# Tuning a nanobody against a PEP-CTERM protein

The target is a bacterial PEP-CTERM protein-sorting domain-containing protein.

Target sequence: MTRFGKAVLAGVAAIGLGMSSAQAALSVSGSVGGAPTGTIRFNFDDLPLGTAGGASTAVNSTDQIIVNITTNGQAVQGSATGVYAAPFLSGGNGTGFGLGGSNQADGVNATTYLTSGSTGSVAAAQVELVLPFSATYFGILWGSVDSYNTLFFYDGATLVGSVTGSDVTASPNGNQGVNGTLYVNIESTLGFNRVVARSSSFAFEFDNVALSAAPIPAPASLALLGLGLLGLGAVRRGRRARA

Starting nanobody, numbered sequentially along the chain: QVQLQESGGGLVQAGGSLRLSCAASERTDSIFYMGWFRQGPGKEREFAAAISWNGGIPYYADSVKGRFTISRDNDKNTVYLQMNSLKPDDTAVYYCAADEGFGLLIDPEYDDDFYWGQGTQVTVSS

Co-folded model of the target and the binder:
């Protein structure tokens, strides 16, 4: 009989897994206009629909994310009422994520995206992104933000941090339109090379992933700082400061 | 229900080598990770090594990196742990684990499809 998660419960993370657990400080913010310039960008349009996953090549480099999907997640197009909804593109959230690095138009997302959920509320659905390098920045078009959507960040076998929908916004409500879809910027003090998207309830829909191993450019950093102050407030209320 | 059977444990002198095997009892097309945890005397169970089923990407704890090599044979639903340059501190019960999700390496509480073997004893004498 073995437990491994007992000591990793609280946001204190992995202390019970061993004294060598590394914990990152994660800065979470939303942005206008999608990912910062200079990031490596992935739109997943080259994946087969369904559960097969596979390699997805960046639109602006030869780097690849390996996408692994459990039977209750998928690569999909369009929306299915009560199951999943295409992440809504607004405010230029699709900038630089289109074919050949073009811009995706605002509105209903007609391209391929990933969901960690399919029929009904299936708590075990997961999508794994195996990154082509150790990153310290992760951007994501996060559709219908909800408190039960979680991103887990790993450095190999080590959990370095997690982000929930409550860390993204103070009032996650699952809205499928412009008011519930954000381009989310996540910066980490430690490198990560695997990201797992999981929902404990309804589907977690996402697209348009961006990566960097370097600090993001100053104009994006100013926007990130402004939105980060709002995000840090939510993270502190949701993760530690309120307790 | 998937059952995991470890073999290859035993007694070895420091500096020696052992090879552990873990066979899954049935088709494992839905298993994404298999690997090994170990529990030494008076210690908590800890991660040792894992391998992704697709792509064969290995992961190691720092304490074994460079000495242990994990590998797989998909046709036999089997993973192997080659343990070289063994030290007395490597003495432990070694447990095979399999995961139909992606939390195997550190976070089995978030994964309903996590499976354990019965364990095999490895003893490294001085």
């Amino acid at each position: 009989m073995t437990r491994f998660g007992k000591a990793v419960l609280a946001g204190v993370a992995a202390i019970g897994l061993g004294m060598s657990s590394a914990q990152a400080a994660l800065s979470v913010s939303g942005s206008v206009g999608g990912a910062p310039t200079g990031t490596i960008r992935f739109n997943f349009d080259d994946l087969p629909l369904g559960t097969a996953g596979g390699a997805s090549t960046a639109v602006n480099s030869t780097d690849q994310i390996i996408v692994n999907i459990t039977t209750n997640g998928q690569a999909v197009q369009g929306s299915a009422t009560g199951v999943y909804a295409a992440p809504f593109l607004s405010g230029g959230n699709g900038t630089g994520f289109g074919l050949g690095g073009s811009n995706q138009a605002d509105g209903v997302n007609a391209t391929t995206y990933l969901t960690s959920g399919s029929t009904g509320s299936v708590a075990a659905a997961q999508v794994e992104l195996v990154l082509p390098f150790s990153a310290t920045y992760f951007g994501i078009l996060w559709g219908s933000v909800d408190s039960y959507n979680t991103l887990f960040f790993y450095d190999g076998a080590t959990l370095v941090g997690s982000v929930t929908g409550s860390d993204v916004t103070a009032s996650p409500n699952g809205n499928q339109g412009v008011n519930g879809t954000l381009y989310v910027n996540i910066e980490s003090t430690l490198g990560f090379n695997r990201v797992v998207a999981r929902s404990s309830s309804f589907a977690f829909e996402f697209d348009n992933v961006a990566l960097s191993a370097a600090p993001i450019p100053a104009p994006a950093s100013l926007a990130l700082l402004g939105l980060g102050l709002l995000g840090l407030g939510a993270v502190r209320r949701g993760r530690r400061a309120r307790a | 229900q998937v059952q995991l059977q470890e073999s290859g444990g035993g007694l070895v002198q420091a500096g020696g080598s052992l090879r552990l095997s873990c066979a899954a009892s049935e088709r494992t097309d839905s298993i994404f990770y298999m690997g090994w945890f170990r529990q030494g005397p008076g210690k908590e169970r800890e991660f040792a090594a894992a391998i992704s089923w697709n792509g064969g990407i290995p992961y190691y704890a720092d304490s074994v990196k460079g000495r242990f090599t994990i590998s797989r044979d998909n046709d036999k639903n089997t993973v192997y742990l080659q343990m070289n340059s063994l030290k007395p501190d490597d003495t432990a019960v070694y447990y095979c684990a399999a995961d139909e999700g992606f939390g195997l390496l550190i976070d089995p509480e978030y994964d309903d499809d996590f499976y354990w073997g019965q364990g095999t004893q490895v003893t490294v004498s001085s």

None of these binders has been made or tested; their structures and binding effects are all computed.

## 1. Asn54Arg and Tyr110Phe

Is Asn54Arg with Tyr110Phe a favorable change to the binder? Yes, predicted binding improves, and this mutant becomes the template, the design that further swaps build on.

In the CDR3 loop, Tyr110 lies against target Phe152 and makes a backbone hydrogen bond to target Arg198. Phe110, lacking the hydroxyl, packs against both. In CDR2, Arg54 grazes target Ala52 and Asn68, where Asn54 has no lasting contact. The binder also shifts, and its Ile106 leaves target Thr158, so neither swap can take sole credit.

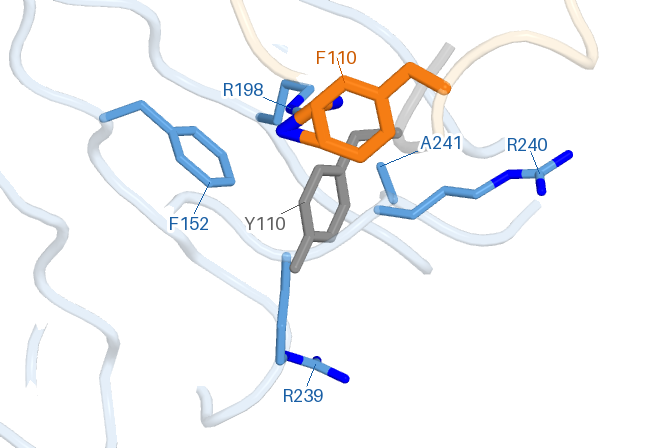
Tyr110Phe, old side chain in gray and new in orange, with target residues including Phe152 and Arg198 in blue. Throughout, dashed lines are the polar contacts of just the one model drawn; only those that persist from model to model count as bonds in the text.

## 2. Tyr59Lys, Glu109Ile and Asp112Asn

Does the Tyr59Lys, Glu109Ile and Asp112Asn mutant bind more poorly or more strongly than the template? Far more poorly, by prediction, so the template stays.

No reliable bound arrangement emerges. Neither acidic CDR3 residue has a steady target contact in the template, but CDR2's Tyr59 rests on target Gly156 and Arg194. Lysine may cost that packing while bringing like charges together.

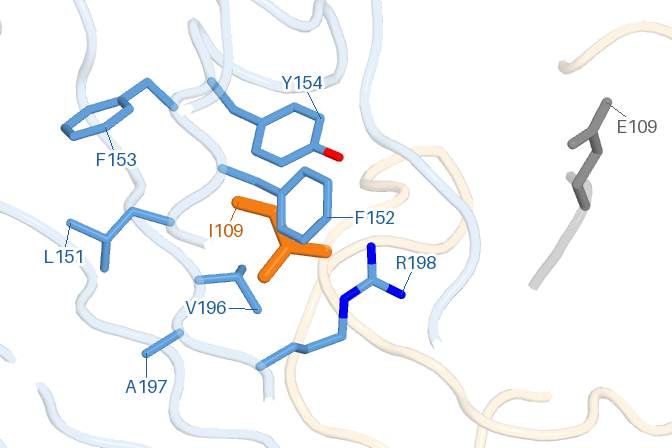
Glu109Ile laid onto the template's pose, near target Phe152, Tyr154 and Arg198.

## 3. Leu105Pro, Ile106Leu and Asp111Glu

Do Leu105Pro, Ile106Leu and Asp111Glu weaken or strengthen binding? They are predicted to weaken it sharply and are dropped.

In the template's CDR3, Leu105 meets target Arg194, Ile106 covers target Tyr154 and Val196, and Asp111 has no regular partner. The mutant cannot be placed with confidence. Proline's rigid backbone or leucine's different branching could spoil the loop's fit.

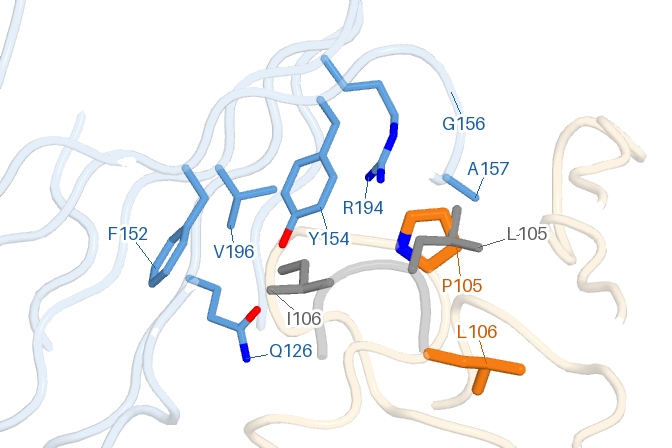
Ile106Leu and Leu105Pro on the template's pose, with target Tyr154, Arg194 and Val196.

## 4. Tyr33His, Gly103Tyr and Leu105Ile

Are Tyr33His, Gly103Tyr and Leu105Ile likely to reinforce the interaction? No, they are expected to undermine it badly, and none is kept.

In CDR1, Tyr33 packs and hydrogen-bonds with target Glu128, which the shorter histidine may not reach. In CDR3, Gly103 skims target Gln126 and Leu105 leans on target Arg194, so new shapes there might crowd the site. With the mutant's placement uncertain, the cause stays open.

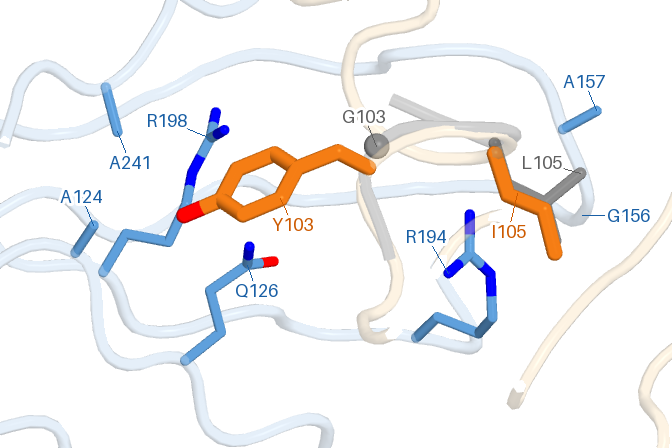
Gly103Tyr and Leu105Ile on the template's pose, with target Gln126, Arg194 and Arg198.

## 5. Gly101Leu, Ile106Leu and Phe110Asp

Would Gly101Leu, Ile106Leu and Phe110Asp be favorable for binding? No, the prediction is strongly unfavorable, and the template stands.

No convincing complex forms in the model. Aspartate removes the binder ring that lies on target Phe152 and Arg198, a plausible cost. The other swaps add bulk where Gly101 brushes target Thr70 and Gln126, and reshape the side chain covering target Tyr154 and Val196.

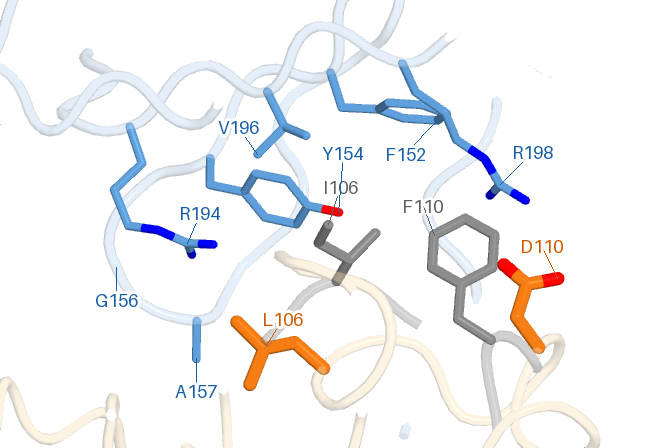
Ile106Leu and Phe110Asp with target Phe152, Tyr154, Val196 and Arg198.

## 6. Leu105Pro, Glu109Asp and Phe110Asp

Is it true that the Leu105Pro, Glu109Asp and Phe110Asp mutant binds differently from the template? Yes, its predicted binding is poorer, so it is set aside.

Its position on the target is unresolved. Binder Glu109 has no steady contact to lose, so likelier costs are the packing of Leu105 on target Arg194 and of Phe110 on target Phe152 and Arg198.

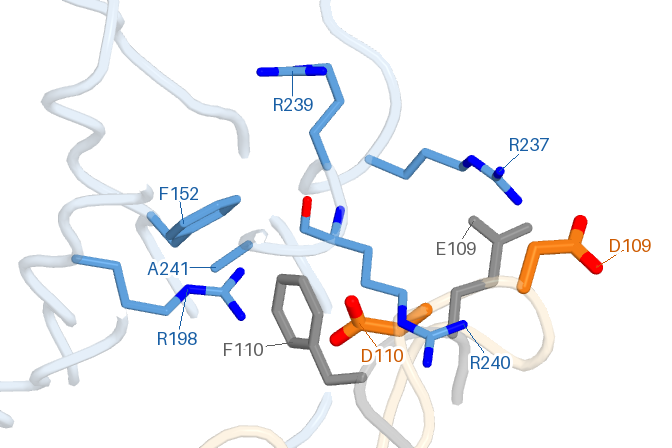
Phe110Asp and Glu109Asp on the template's pose, with target Phe152 and Arg198.

## 7. Gly103His, Leu105Ser and Pro108Asp

Do Gly103His, Leu105Ser and Pro108Asp weaken or strengthen binding? They greatly strengthen predicted binding, and all three enter the template.

Where Gly103 only skims target Gln126, His103 hydrogen-bonds to target Gln126 and Tyr154 and packs against target Phe152, Tyr154 and Val196. A flat ring with polar nitrogens seems well suited to this partly aromatic, partly polar patch.

Ser105 gives up leucine's contact with target Arg194, and binder position 108 has no steady contact before or after. The nanobody shifts, and its Arg54 gains a hydrogen bond to target Asn68. The histidine contacts stand out, but this mutant cannot separate the three swaps.

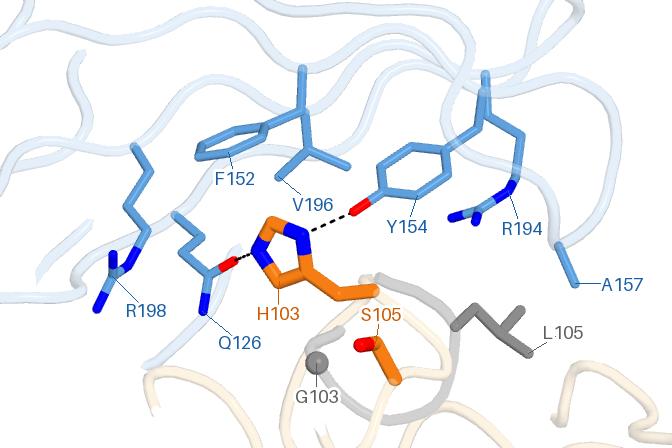
Gly103His and Leu105Ser with target Gln126, Phe152, Tyr154, Arg194 and Val196.

## 8. Phe32Gln

Is Phe32Gln likely to reinforce the interaction? Yes, modelled binding improves, and Gln32 joins the template.

In CDR1, Phe32 sits against target Asn68 and Thr70, whereas glutamine only brushes target Ile69 and Thr70. Binder Arg54 also loses its hydrogen bond to target Asn68. A polar side chain may suit this fairly polar spot, but the contacts do not explain the gain.

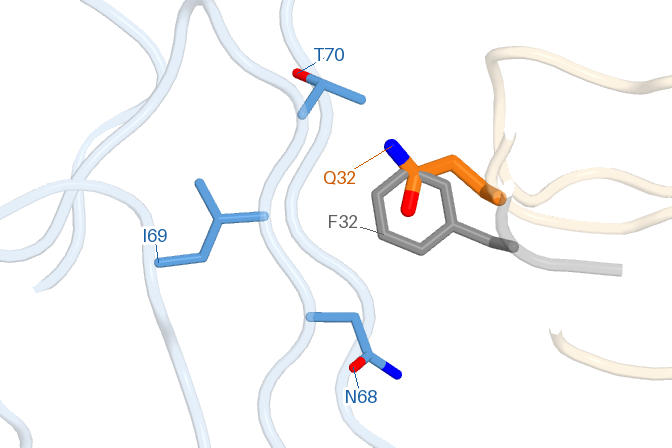
Phe32Gln with target Asn68, Ile69 and Thr70.

## 9. Gln32Arg and Leu104Tyr

Is Gln32Arg with Leu104Tyr a favorable change? No, computed binding is far worse, and both are discarded.

In the template, Gln32 lightly touches target Ile69 and Thr70, while CDR3's Leu104 rests on Ala157 in a target loop. Both replacements are larger and one adds charge, so crowding is possible, though there is no trustworthy complex to show it.

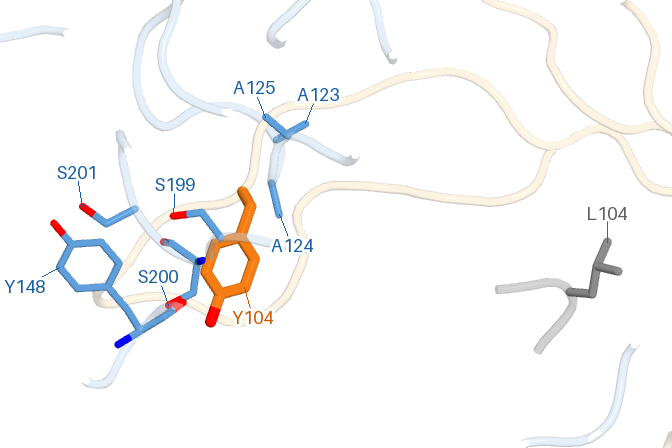
Leu104Tyr on the template's pose, with target Ala124, Tyr148 and Ser200.

## 10. Phe102Asp

Does the Phe102Asp mutant bind more poorly or more strongly than the template? Much more poorly, the prediction says, so Phe102 stays.

This CDR3 residue nestles among target Asn68, Ile69, Thr70, Gln126, Val127, Glu128 and Val196, with backbone hydrogen bonds to target Gln126 and Arg194. With aspartate, the binder finds no clear seat. A small, charged side chain probably underfills the site and may repel target Glu128.

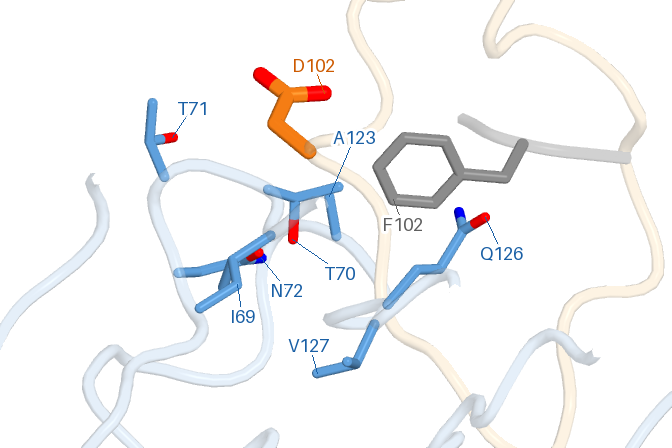
Phe102Asp on the template's pose, with target Ile69, Thr70, Gln126 and Val127.

## 11. Tyr33Phe

Does Tyr33Phe weaken or strengthen binding? Neither: predicted binding holds about steady, and the template keeps Tyr33.

Removing the hydroxyl eliminates the hydrogen bond to target Glu128. The binder shifts, leaving Phe33 in glancing contact with target Glu128 and Arg194. That hydrogen bond therefore looks dispensable, at least while the six-membered ring remains.

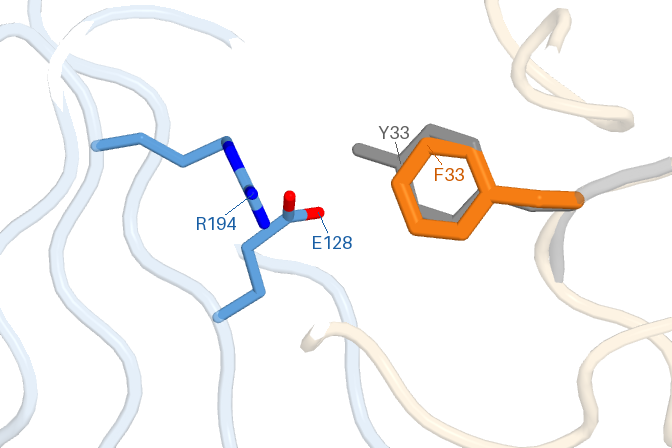
Tyr33Phe with target Glu128 and Arg194, the old binder laid onto the new pose.

## 12. Glu100Lys

Is Glu100Lys likely to reinforce the interaction? No, it is predicted to undermine it severely and is not kept.

In CDR3, Glu100 only grazes target Thr70, yet reversing its charge leaves no dependable bound structure. Target contacts do not explain this. The glutamate might help shape the loop or balance nearby charges.

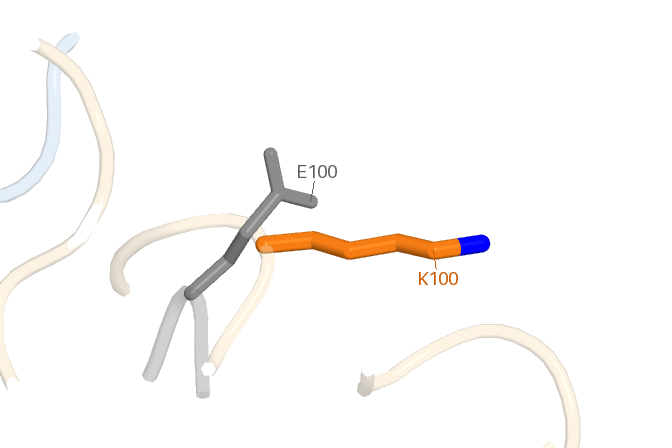
Glu100Lys on the template's pose, with no target residue close enough to draw.

## 13. Gly101Gln, Phe102Ala and Phe110Ser

Would Gly101Gln, Phe102Ala and Phe110Ser be favorable? No, expected binding falls steeply, and the template is unchanged.

Two binder rings disappear: Phe102 from the site around target Ile69 and Val127, and Phe110 from target Phe152 and Arg198. Alanine and serine probably cannot cover those surfaces. Gln101 also adds bulk where glycine skims target Gln126. How this mutant would dock is unclear.

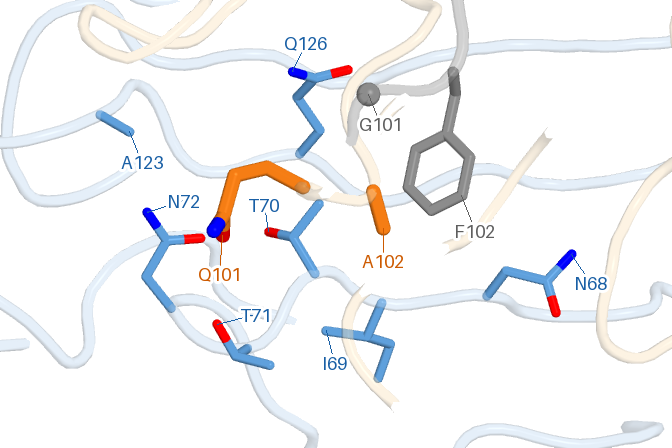
Phe102Ala and Gly101Gln on the template's pose, with target Asn68, Ile69, Thr70 and Gln126.

## 14. Tyr33Leu, Phe102Val and His103Ser

Is it true that the Tyr33Leu, Phe102Val and His103Ser mutant binds differently from the template? Yes, it is predicted to bind far more poorly and is rejected.

The model offers no firm placement. Leucine replaces the ring on target Glu128, and valine likely underfills the space binder Phe102 occupies. Serine seems too short to match His103, which in this template reaches target Arg198 as well as Gln126, Phe152, Tyr154 and Val196. Any of these losses could contribute.

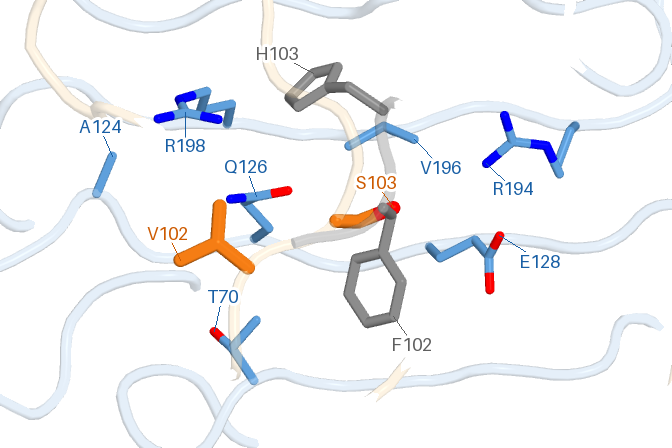
Phe102Val and His103Ser on the template's pose, with target Gln126, Glu128, Val196 and Arg198.

## 15. Phe102Met

Does Phe102Met weaken or strengthen binding? It weakens predicted binding, so phenylalanine remains.

Methionine touches the same target residues and preserves the backbone hydrogen bonds to target Gln126 and Arg194, so the list of partners does not explain the loss. A flexible hydrophobic chain may fill the site less snugly than a rigid ring, while still suiting it better than aspartate.

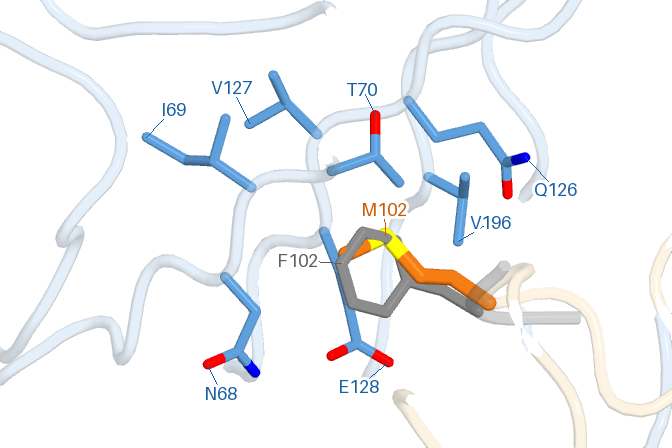
Phe102Met with target Ile69, Gln126, Val127, Glu128 and Val196.

## 16. Tyr33Phe, Arg54Lys and Glu100Ile

Are Tyr33Phe, Arg54Lys and Glu100Ile likely to reinforce the interaction? No, they are expected to undermine it heavily, and none carries forward.

No credible docking results. Tyr33Phe removes the hydrogen bond to target Glu128 but is neutral alone, which points to the other swaps or the combination. Binder Arg54 and Glu100 only brush target Asn68 and Thr70, respectively. Losing the glutamate is a reasonable suspect, given Glu100Lys.

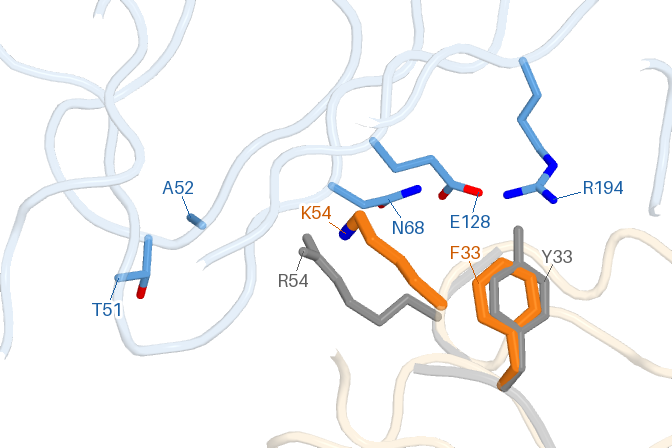
Tyr33Phe and Arg54Lys on the template's pose, with target Asn68, Glu128 and Arg194.

## 17. Gln32Phe and His103Gly

Is Gln32Phe with His103Gly a favorable change? No, restoring these starting residues lowers predicted binding, and the template stands.

Phe32 regains packing on target Thr70, while Gly103 trades histidine's network for a backbone hydrogen bond to target Tyr154. The binder shifts, bringing its Glu109 onto target Phe152 and its Phe110 onto target Gln126, apparently without making up the difference. This fits a useful role for His103, but undoing the helpful Phe32Gln could also account for the drop.

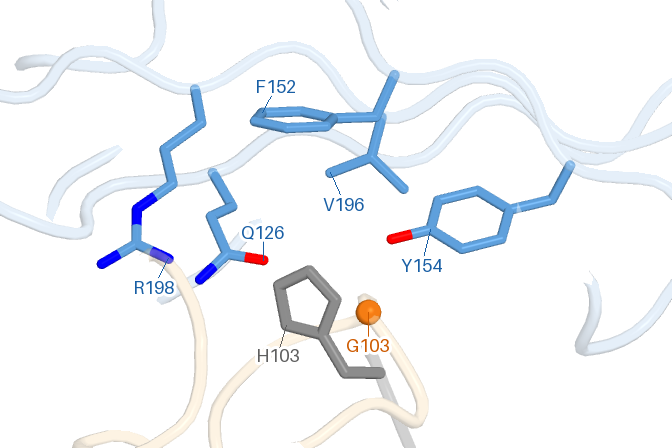
His103Gly with target Gln126, Phe152, Tyr154, Val196 and Arg198.

## What this target wants from a binder

The best design is mutant 8, predicted to bind far better than the start, with a confidently modelled interface. It carries Phe32Gln, Asn54Arg, Gly103His, Leu105Ser, Pro108Asp and Tyr110Phe.

Final sequence: QVQLQESGGGLVQAGGSLRLSCAASERTDSIQYMGWFRQGPGKEREFAAAISWRGGIPYYADSVKGRFTISRDNDKNTVYLQMNSLKPDDTAVYYCAADEGFHLSIDDEFDDDFYWGQGTQVTVSS

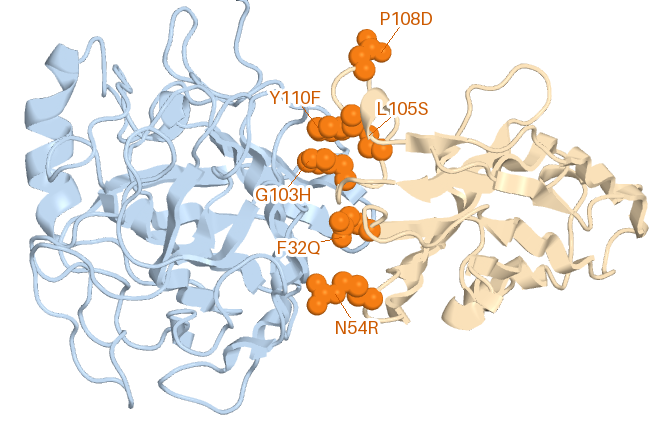
The final complex, target in pale blue and binder in pale orange, with side chains that differ from the start as orange spheres.

The predictions favor a CDR3 that lays rings across the target's strands. The clearest preference is for phenylalanine at binder position 102, among target Ile69, Val127 and Val196. A hydrogen-bonding ring, His103, appears to suit target Gln126, Tyr154 and Arg198, and Phe110 covers target Phe152 and Arg198, though neither is tested alone. Binder Asp113 adds a hydrogen bond to target Gln126 and a salt bridge to target Arg198.

Around this core, binder Phe47 and Leu104 give hydrophobic cover to target Ala157, and binder Tyr59 rests on target Gly156 and Arg194. Binder position 33 accepts tyrosine or phenylalanine, and position 32 favors glutamine over phenylalanine.

The predictions argue against aspartate or even methionine at binder position 102, and against lysine in place of Glu100, however slight its contact looks. With less certainty, since the swaps come in groups, they also disfavor small polar residues at 110, proline at 105 and losing the ring at 59 or 103.